# Fitting a minibinder to a PqqD family protein

How can a small protein hold a surface that mixes exposed strand backbone, oily patches and charged side chains? Backbone needs hydrogen-bond partners, oily patches need matching shapes, and charges are costly to bury unpaired. Our target, a PqqD family protein from Bacteroidales, poses all these problems.

The target sequence: MRKRQGFVLRSVCGEQFLIAEGEENIDFGNLVSMNESSVFLWNSIADGQEFTVDTLVDTLLSEYDVPYDKAREDAEDLCNDMLRGGVIVE

The starting binder, 65 residues forming a loop, a strand and two helices: KHTYTGITFRIYTFSKENYEILLELLEAIEIIIENASDEASRAEILSKFYEIIEKLEELYEKKKQ

Every structure here is computed, and every effect on binding is judged from those models rather than measured. Each step makes its changes to the current lead, the best binder so far, and is compared with it.

## Glutamate 30 to methionine, phenylalanine 49 to histidine

Binder Glu30 forms a salt bridge with target Arg10 and touches Val12, while binder Phe49 rests on target Phe17. Can the first lose its charge and the second become polar?

Predicted binding is far weaker, and the model cannot place the binder with confidence. Losing the charge pair, the oily contact or both may be responsible.

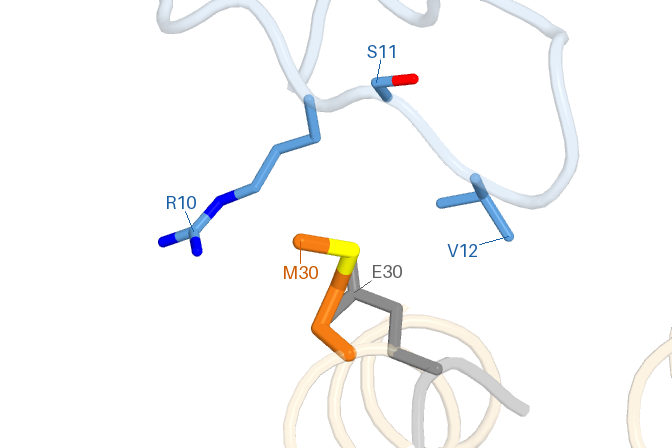
Glutamate 30 to methionine near target Arg10 and Val12, with the old side chain gray, the new one orange and target residues blue. Each close-up shows one of several predicted models, with close polar atoms joined by dashes; the text counts only contacts that most of the models share.

## Histidine 2 to tyrosine, tyrosine 50 to threonine, tyrosine 60 to phenylalanine

Binder His2 hydrogen-bonds to target Glu63. Binder Tyr50 bonds to target Glu15 and Ser33 and leans on Phe17, and binder Tyr60 touches target Phe28. What comes of rearranging these aromatics?

The combination is expected to hurt. Tyr2 keeps its backbone bonds but loses the side-chain one, Thr50 makes no lasting contact, and Phe60 shifts to target Leu31. Threonine is probably too short to do the tyrosine's work.

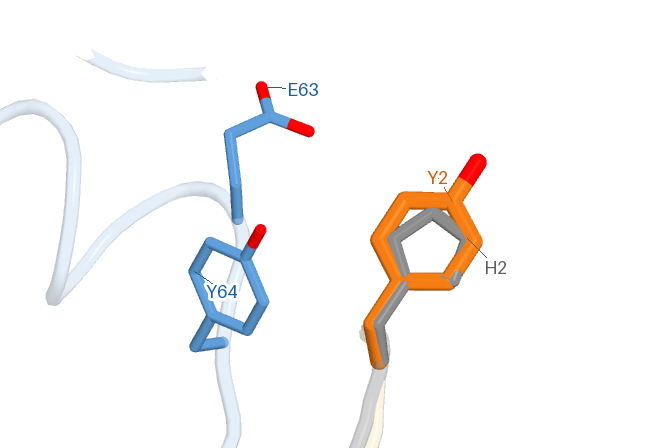
Histidine 2 to tyrosine beside target Glu63 and Tyr64.

## Isoleucine 11 to valine, phenylalanine 14 to leucine, glutamate 27 to aspartate

Binder Ile11 lies against target Asn30, Asp81, Arg84 and Gly85. Binder Phe14 pairs its backbone with target Gly29 and touches Leu31, while binder Glu27 only grazes target Arg10. What if all three shrink?

Predicted binding is stronger, and this becomes the current lead. Val11 keeps target Asn30 and Gly85, Leu14 keeps the backbone bond, and Asp27 forms a salt bridge with target Arg10. That new pair is a plausible cause, though the changes cannot be separated.

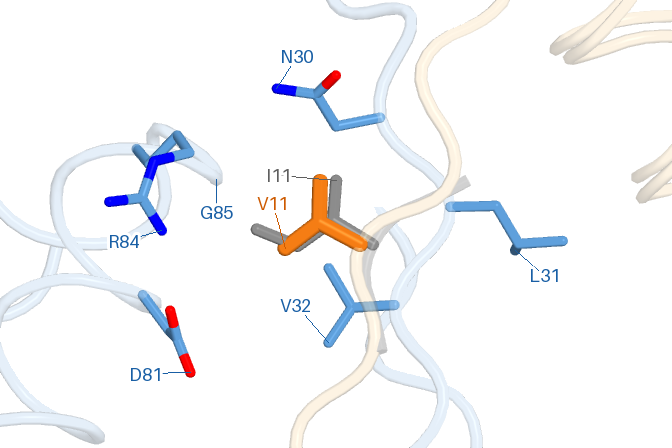
Isoleucine 11 to valine among target Asn30, Asp81, Arg84 and Gly85.

## Threonine 13 to serine, leucine 46 to isoleucine

Binder Thr13 hydrogen-bonds to target Asn30, and binder Leu46 touches target Glu15. Does removing one methyl group and moving another matter?

The pair is expected to help, so both changes join the current lead. Ser13 retains the bond, while Ile46 now reaches target Cys13 as well as Glu15. Its different branching may fit this spot more closely.

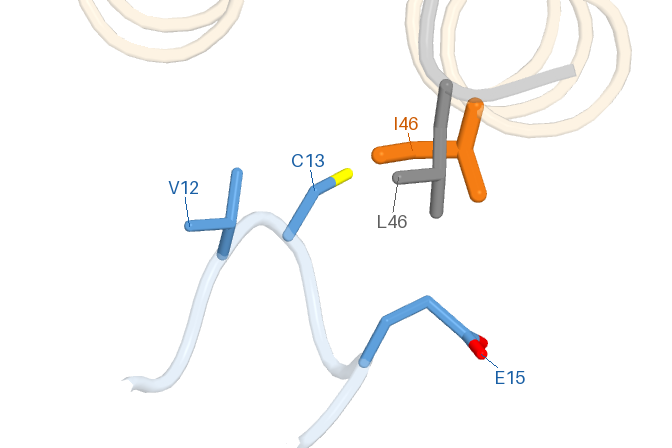
Leucine 46 to isoleucine near target Val12, Cys13 and Glu15.

## Lysine 1 to histidine, leucine 14 to phenylalanine

Binder Lys1 bonds to the backbone of target Leu61 and lies along Glu63, Tyr64 and Asp65. Binder Leu14 holds target Gly29 through its backbone. Would rings serve better?

Binding is predicted to weaken. Phe14 regains target Leu31, but His1 merely brushes target Glu63. A long, positive lysine may suit this acidic stretch better.

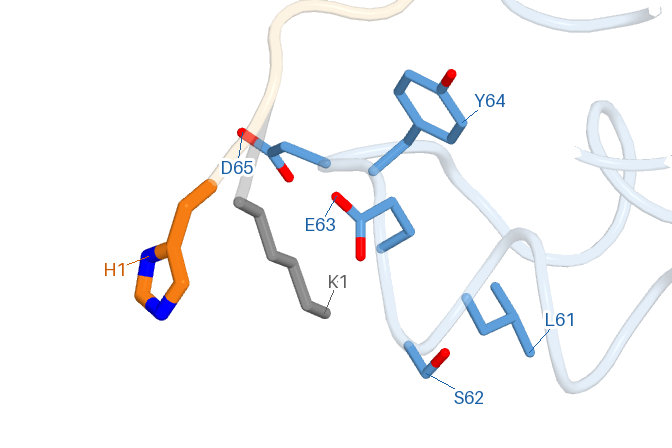
Lysine 1 to histidine along target Leu61 through Asp65.

## Lysine 1 to histidine, leucine 14 to phenylalanine, lysine 64 to asparagine

The same changes to binder Lys1 and Leu14 now come with one at binder Lys64, which has no stable hold on the target. Does that alter the answer?

Again predicted binding falls below the current lead. His1 bonds to the backbone of target Tyr64 this time, and Phe14 touches target Leu31. Asn64 stays clear, so the shared pair is the likelier cause.

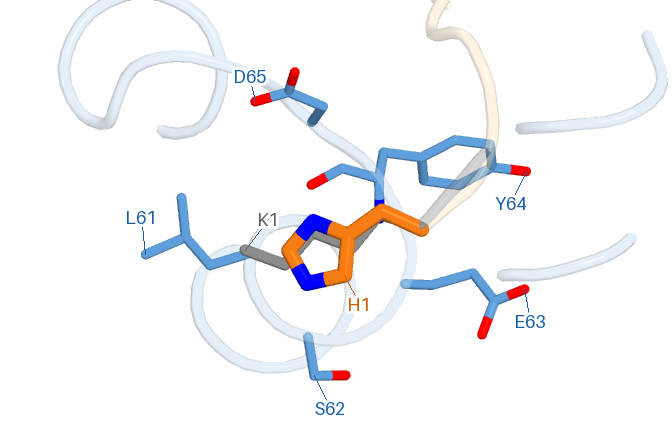
Lysine 1 to histidine near target Glu63, Tyr64 and Asp65.

## Lysine 1 to histidine, threonine 8 to proline, tyrosine 19 to phenylalanine

Binder Lys1 holds target Leu61, and binder Thr8 makes backbone bonds with target Asn35 and Ser38. Binder Tyr19 bonds to the backbone of target Ala20 and covers Phe28 through Leu31. How much do these bonds matter?

The changes are expected to hurt badly. His1 disengages, Pro8 loses its bonds to target Asn35, Phe19 loses target Ala20, and binder His2 gives up its backbone pairing. Proline lacks an amide hydrogen and phenylalanine a hydroxyl, which likely explains part of the loss.

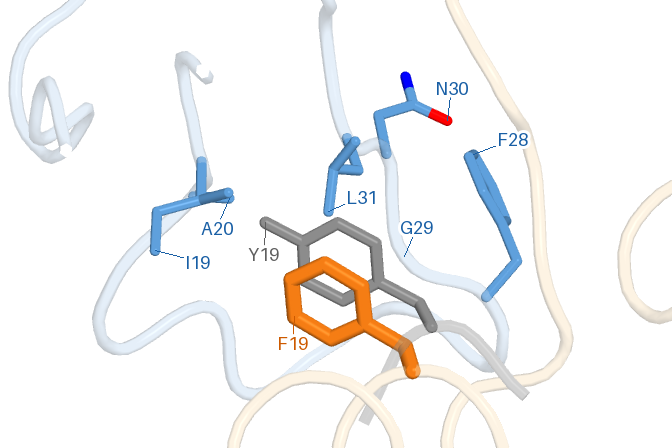
Tyrosine 19 to phenylalanine near target Ile19, Ala20 and Phe28 through Leu31.

## Leucine 14 to methionine, glutamate 30 to arginine, isoleucine 46 to phenylalanine

Binder Leu14 pairs with target Gly29, binder Glu30 with target Arg10, and binder Ile46 touches target Cys13 and Glu15. What do bulkier side chains and a reversed charge bring?

They bring much weaker predicted binding. Met14 keeps its backbone bond, and Phe46 trades target Cys13 for Val12 and Phe17. Both salt bridges to target Arg10 disappear, plausibly because Arg30 repels it.

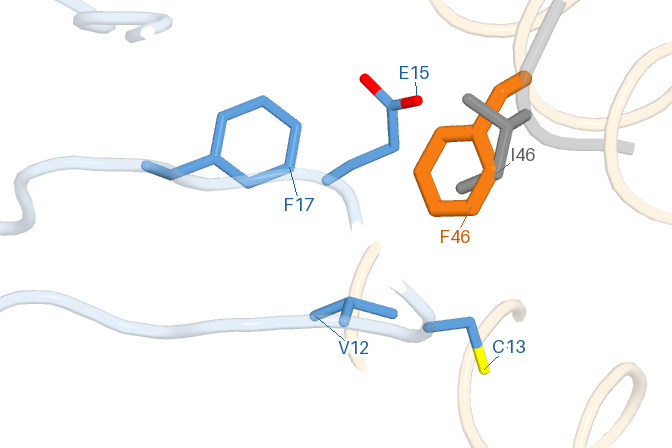
Isoleucine 46 to phenylalanine among target Val12, Cys13, Glu15 and Phe17.

## Lysine 1 to histidine, phenylalanine 9 to leucine, leucine 14 to phenylalanine

Binder Phe9 sits among target Val32, Met34, Leu78, Asp81 and Met82. Can leucine fill that pocket, alongside the familiar changes to binder Lys1, by target Leu61, and binder Leu14, by target Gly29?

Predicted binding drops sharply, further than with the familiar pair alone. Leu9 no longer reaches target Met82, suggesting that it underfills the pocket.

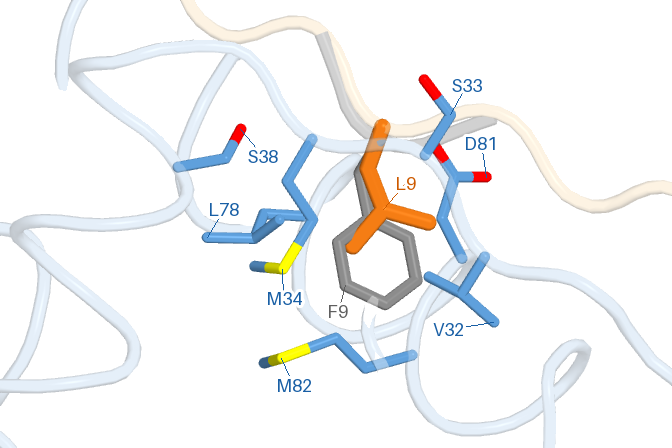
Phenylalanine 9 to leucine among target Val32, Met34, Leu78 and Met82.

## Valine 11 to tryptophan, aspartate 27 to tryptophan

Binder Val11 touches target Asn30, Arg84 and Gly85, and binder Asp27 pairs with target Arg10. Would large rings offer more grip?

This step is expected to hurt greatly. Trp11 loses target Asn30, and Trp27 hardly meets target Arg10. Added surface apparently does not repay these lost contacts.

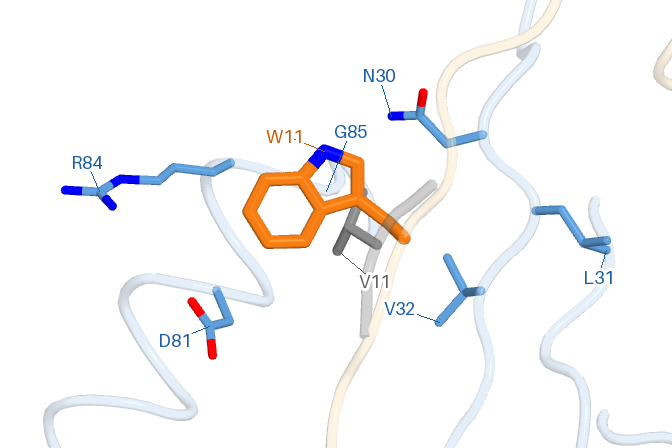
Valine 11 to tryptophan near target Asn30, Arg84 and Gly85.

## Isoleucine 7 to arginine, leucine 26 to phenylalanine, tyrosine 50 to phenylalanine

Binder Ile7 rests on target Leu41, Asp74 and Leu78, and binder Leu26 on target Arg10, Val12 and Phe17. Binder Tyr50 bonds to target Glu15 and Ser33. How does this exchange of polar and oily groups fare?

Predicted binding is weaker, although Arg7 forms salt bridges with target Asp77 and Asp81, and Phe26 adds target Ile19 and Leu31. Arg7 leaves target Leu41 and Phe50 loses both hydrogen bonds, which may outweigh the gains.

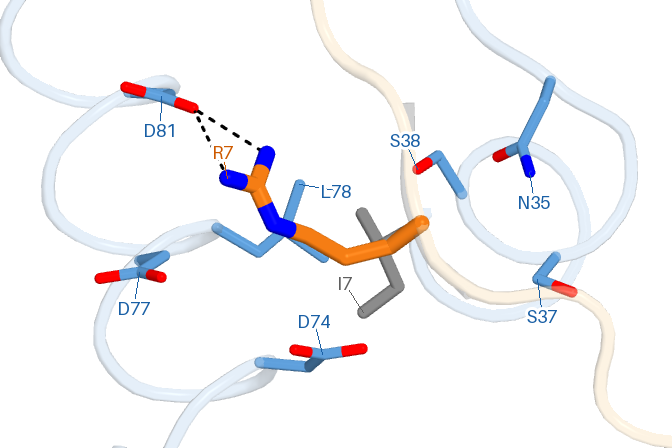
Isoleucine 7 to arginine near target Asp74, Asp77, Leu78 and Asp81.

## Isoleucine 7 to leucine, tyrosine 19 to isoleucine, glutamate 20 to aspartate

Binder Ile7 contacts target Leu41 and Leu78, binder Tyr19 bonds to target Ala20, and binder Glu20 skims target Ile26. What follows from reshaping the first and shortening the others?

The model predicts far weaker binding. Leu7 touches more of the target and Asp20 drifts free, while Ile19 loses target Ala20 and Phe28. Binder Glu30 also loses its salt bridge. As with phenylalanine at position 19, the missing hydroxyl is a suspect.

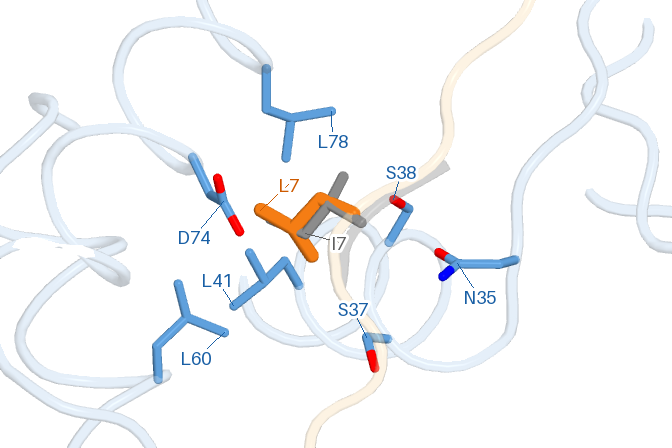
Isoleucine 7 to leucine among target Ser37, Ser38, Leu41, Leu60 and Leu78.

## Tyrosine 12 to glutamate, leucine 22 to phenylalanine, aspartate 27 to glutamate

Binder Tyr12 pairs its backbone with target Leu31 and leans on it, while binder Leu22 scarcely reaches that residue. Binder Asp27 pairs with target Arg10. Is there room for an extra acid and more bulk?

A large loss in binding is predicted. Yet Glu12 and Glu27 keep the old contacts, and Phe22 gains target Phe17, so contacts explain little. Charge beside oily target Leu31 may be costly.

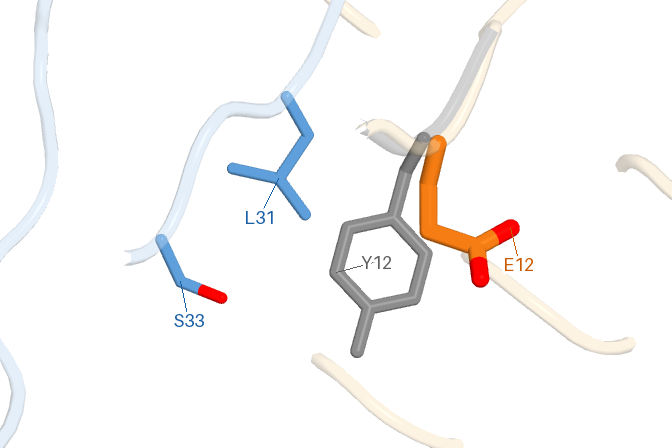
Tyrosine 12 to glutamate beside target Leu31 and Ser33.

## Phenylalanine 9 to isoleucine, valine 11 to tryptophan

Binder Phe9 fills the pocket by target Met82, and binder Val11 lies by target Gly85. Can bulk move from one to the other?

The move is expected to hurt severely. Ile9 loses target Val32, Asp81 and Met82. Trp11 picks up those very residues, but a ring arriving from another position seems a poor substitute.

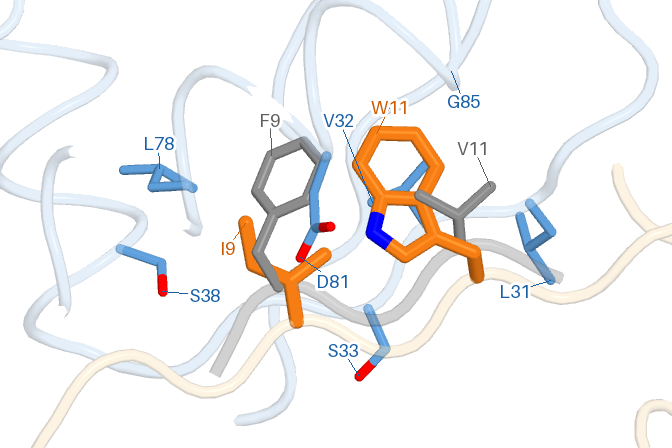
Valine 11 to tryptophan and phenylalanine 9 to isoleucine near target Val32, Leu78, Asp81 and Gly85.

## Tyrosine 12 to histidine, glutamate 30 to alanine

Binder Tyr12 lies on target Leu31, and binder Glu30 touches target Arg10 and Val12. Will smaller residues do?

Predicted binding declines. His12 preserves the old contacts, but Ala30 keeps only target Val12, and binder Tyr50 loses its bond to target Ser33. The missing salt bridge probably contributes.

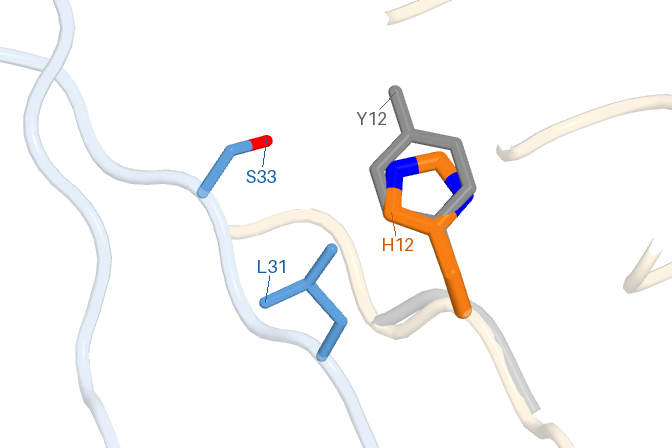
Tyrosine 12 to histidine near target Leu31 and Ser33.

## Tyrosine 4 to phenylalanine, leucine 23 to glycine

Binder Tyr4 nestles among target Leu60, Tyr64, Val66 and Lys70 and bonds to Asp74. Binder Leu23 covers target Ile19. Are that hydroxyl and that side chain dispensable?

Removing both is expected to hurt. Phe4 keeps the packing without the bond, and Gly23 leaves target Ile19. Glycine may also loosen the binder's helix.

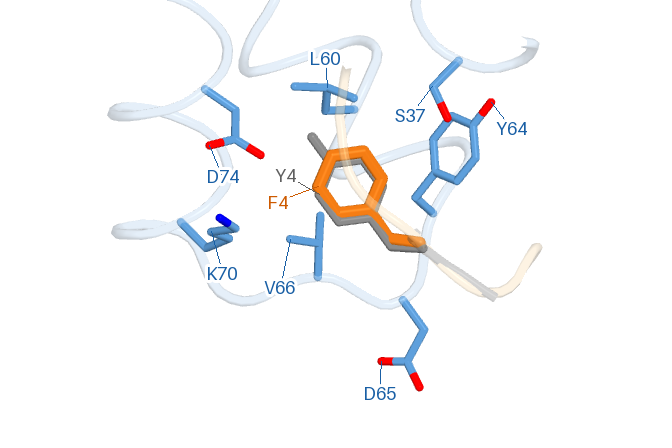
Tyrosine 4 to phenylalanine among target Leu60, Tyr64, Val66, Lys70 and Asp74.

## Phenylalanine 9 to leucine, tyrosine 50 to isoleucine

Binder Phe9 reaches target Met82, and binder Tyr50 bonds to target Glu15 and Ser33. Can aliphatic side chains stand in for both?

Predicted binding is weaker. Leu9 again misses target Met82, and Ile50 retains only target Phe17. Both losses probably count, although this drop is milder than the earlier one involving leucine at position 9.

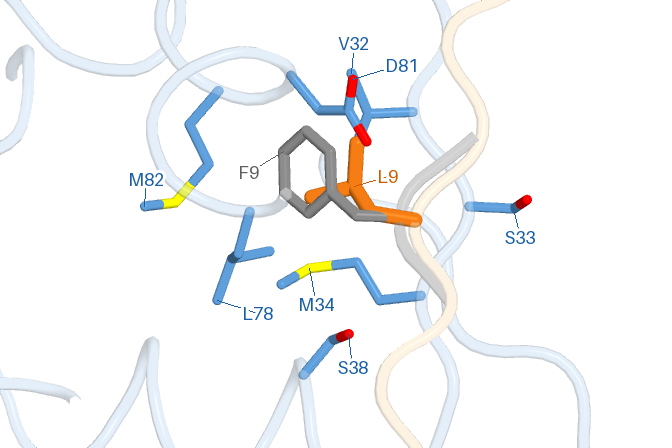
Phenylalanine 9 to leucine near target Val32, Met34, Leu78 and Met82.

## What does this target want?

The best design carries isoleucine 11 to valine, threonine 13 to serine, phenylalanine 14 to leucine, glutamate 27 to aspartate and leucine 46 to isoleucine. Its interface is modelled confidently, and its predicted binding is far stronger than at the start.

Its sequence: KHTYTGITFRVYSLSKENYEILLELLDAIEIIIENASDEASRAEIISKFYEIIEKLEELYEKKKQ

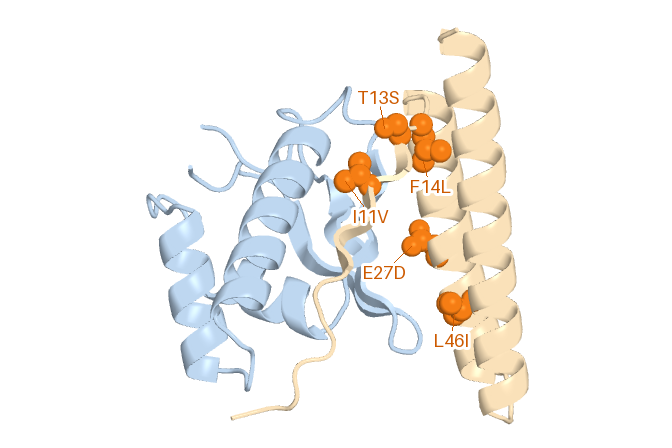
The final complex, with the target pale blue, the binder pale orange and side chains that differ from the start as orange spheres.

Because changes came in groups, individual preferences remain inferences. The predictions favor a binder whose residues 8 through 14 pair their backbone with target Gly29 through Asn35, with phenylalanine at 9 filling the pocket by target Met82. They favor acids at binder positions 27 and 30 facing target Arg10, and tyrosines at 4, 19 and 50 that both pack and hydrogen-bond. Modest side chains suit binder positions 11, 13, 14 and 46, with lysine at 1, tyrosine at 12 and oily residues at 7 and 23.

They disfavor proline at binder position 8, tryptophan at 11, an acid at 12 and a positive charge facing target Arg10, and they give little reason to trade an existing hydrogen bond for extra bulk.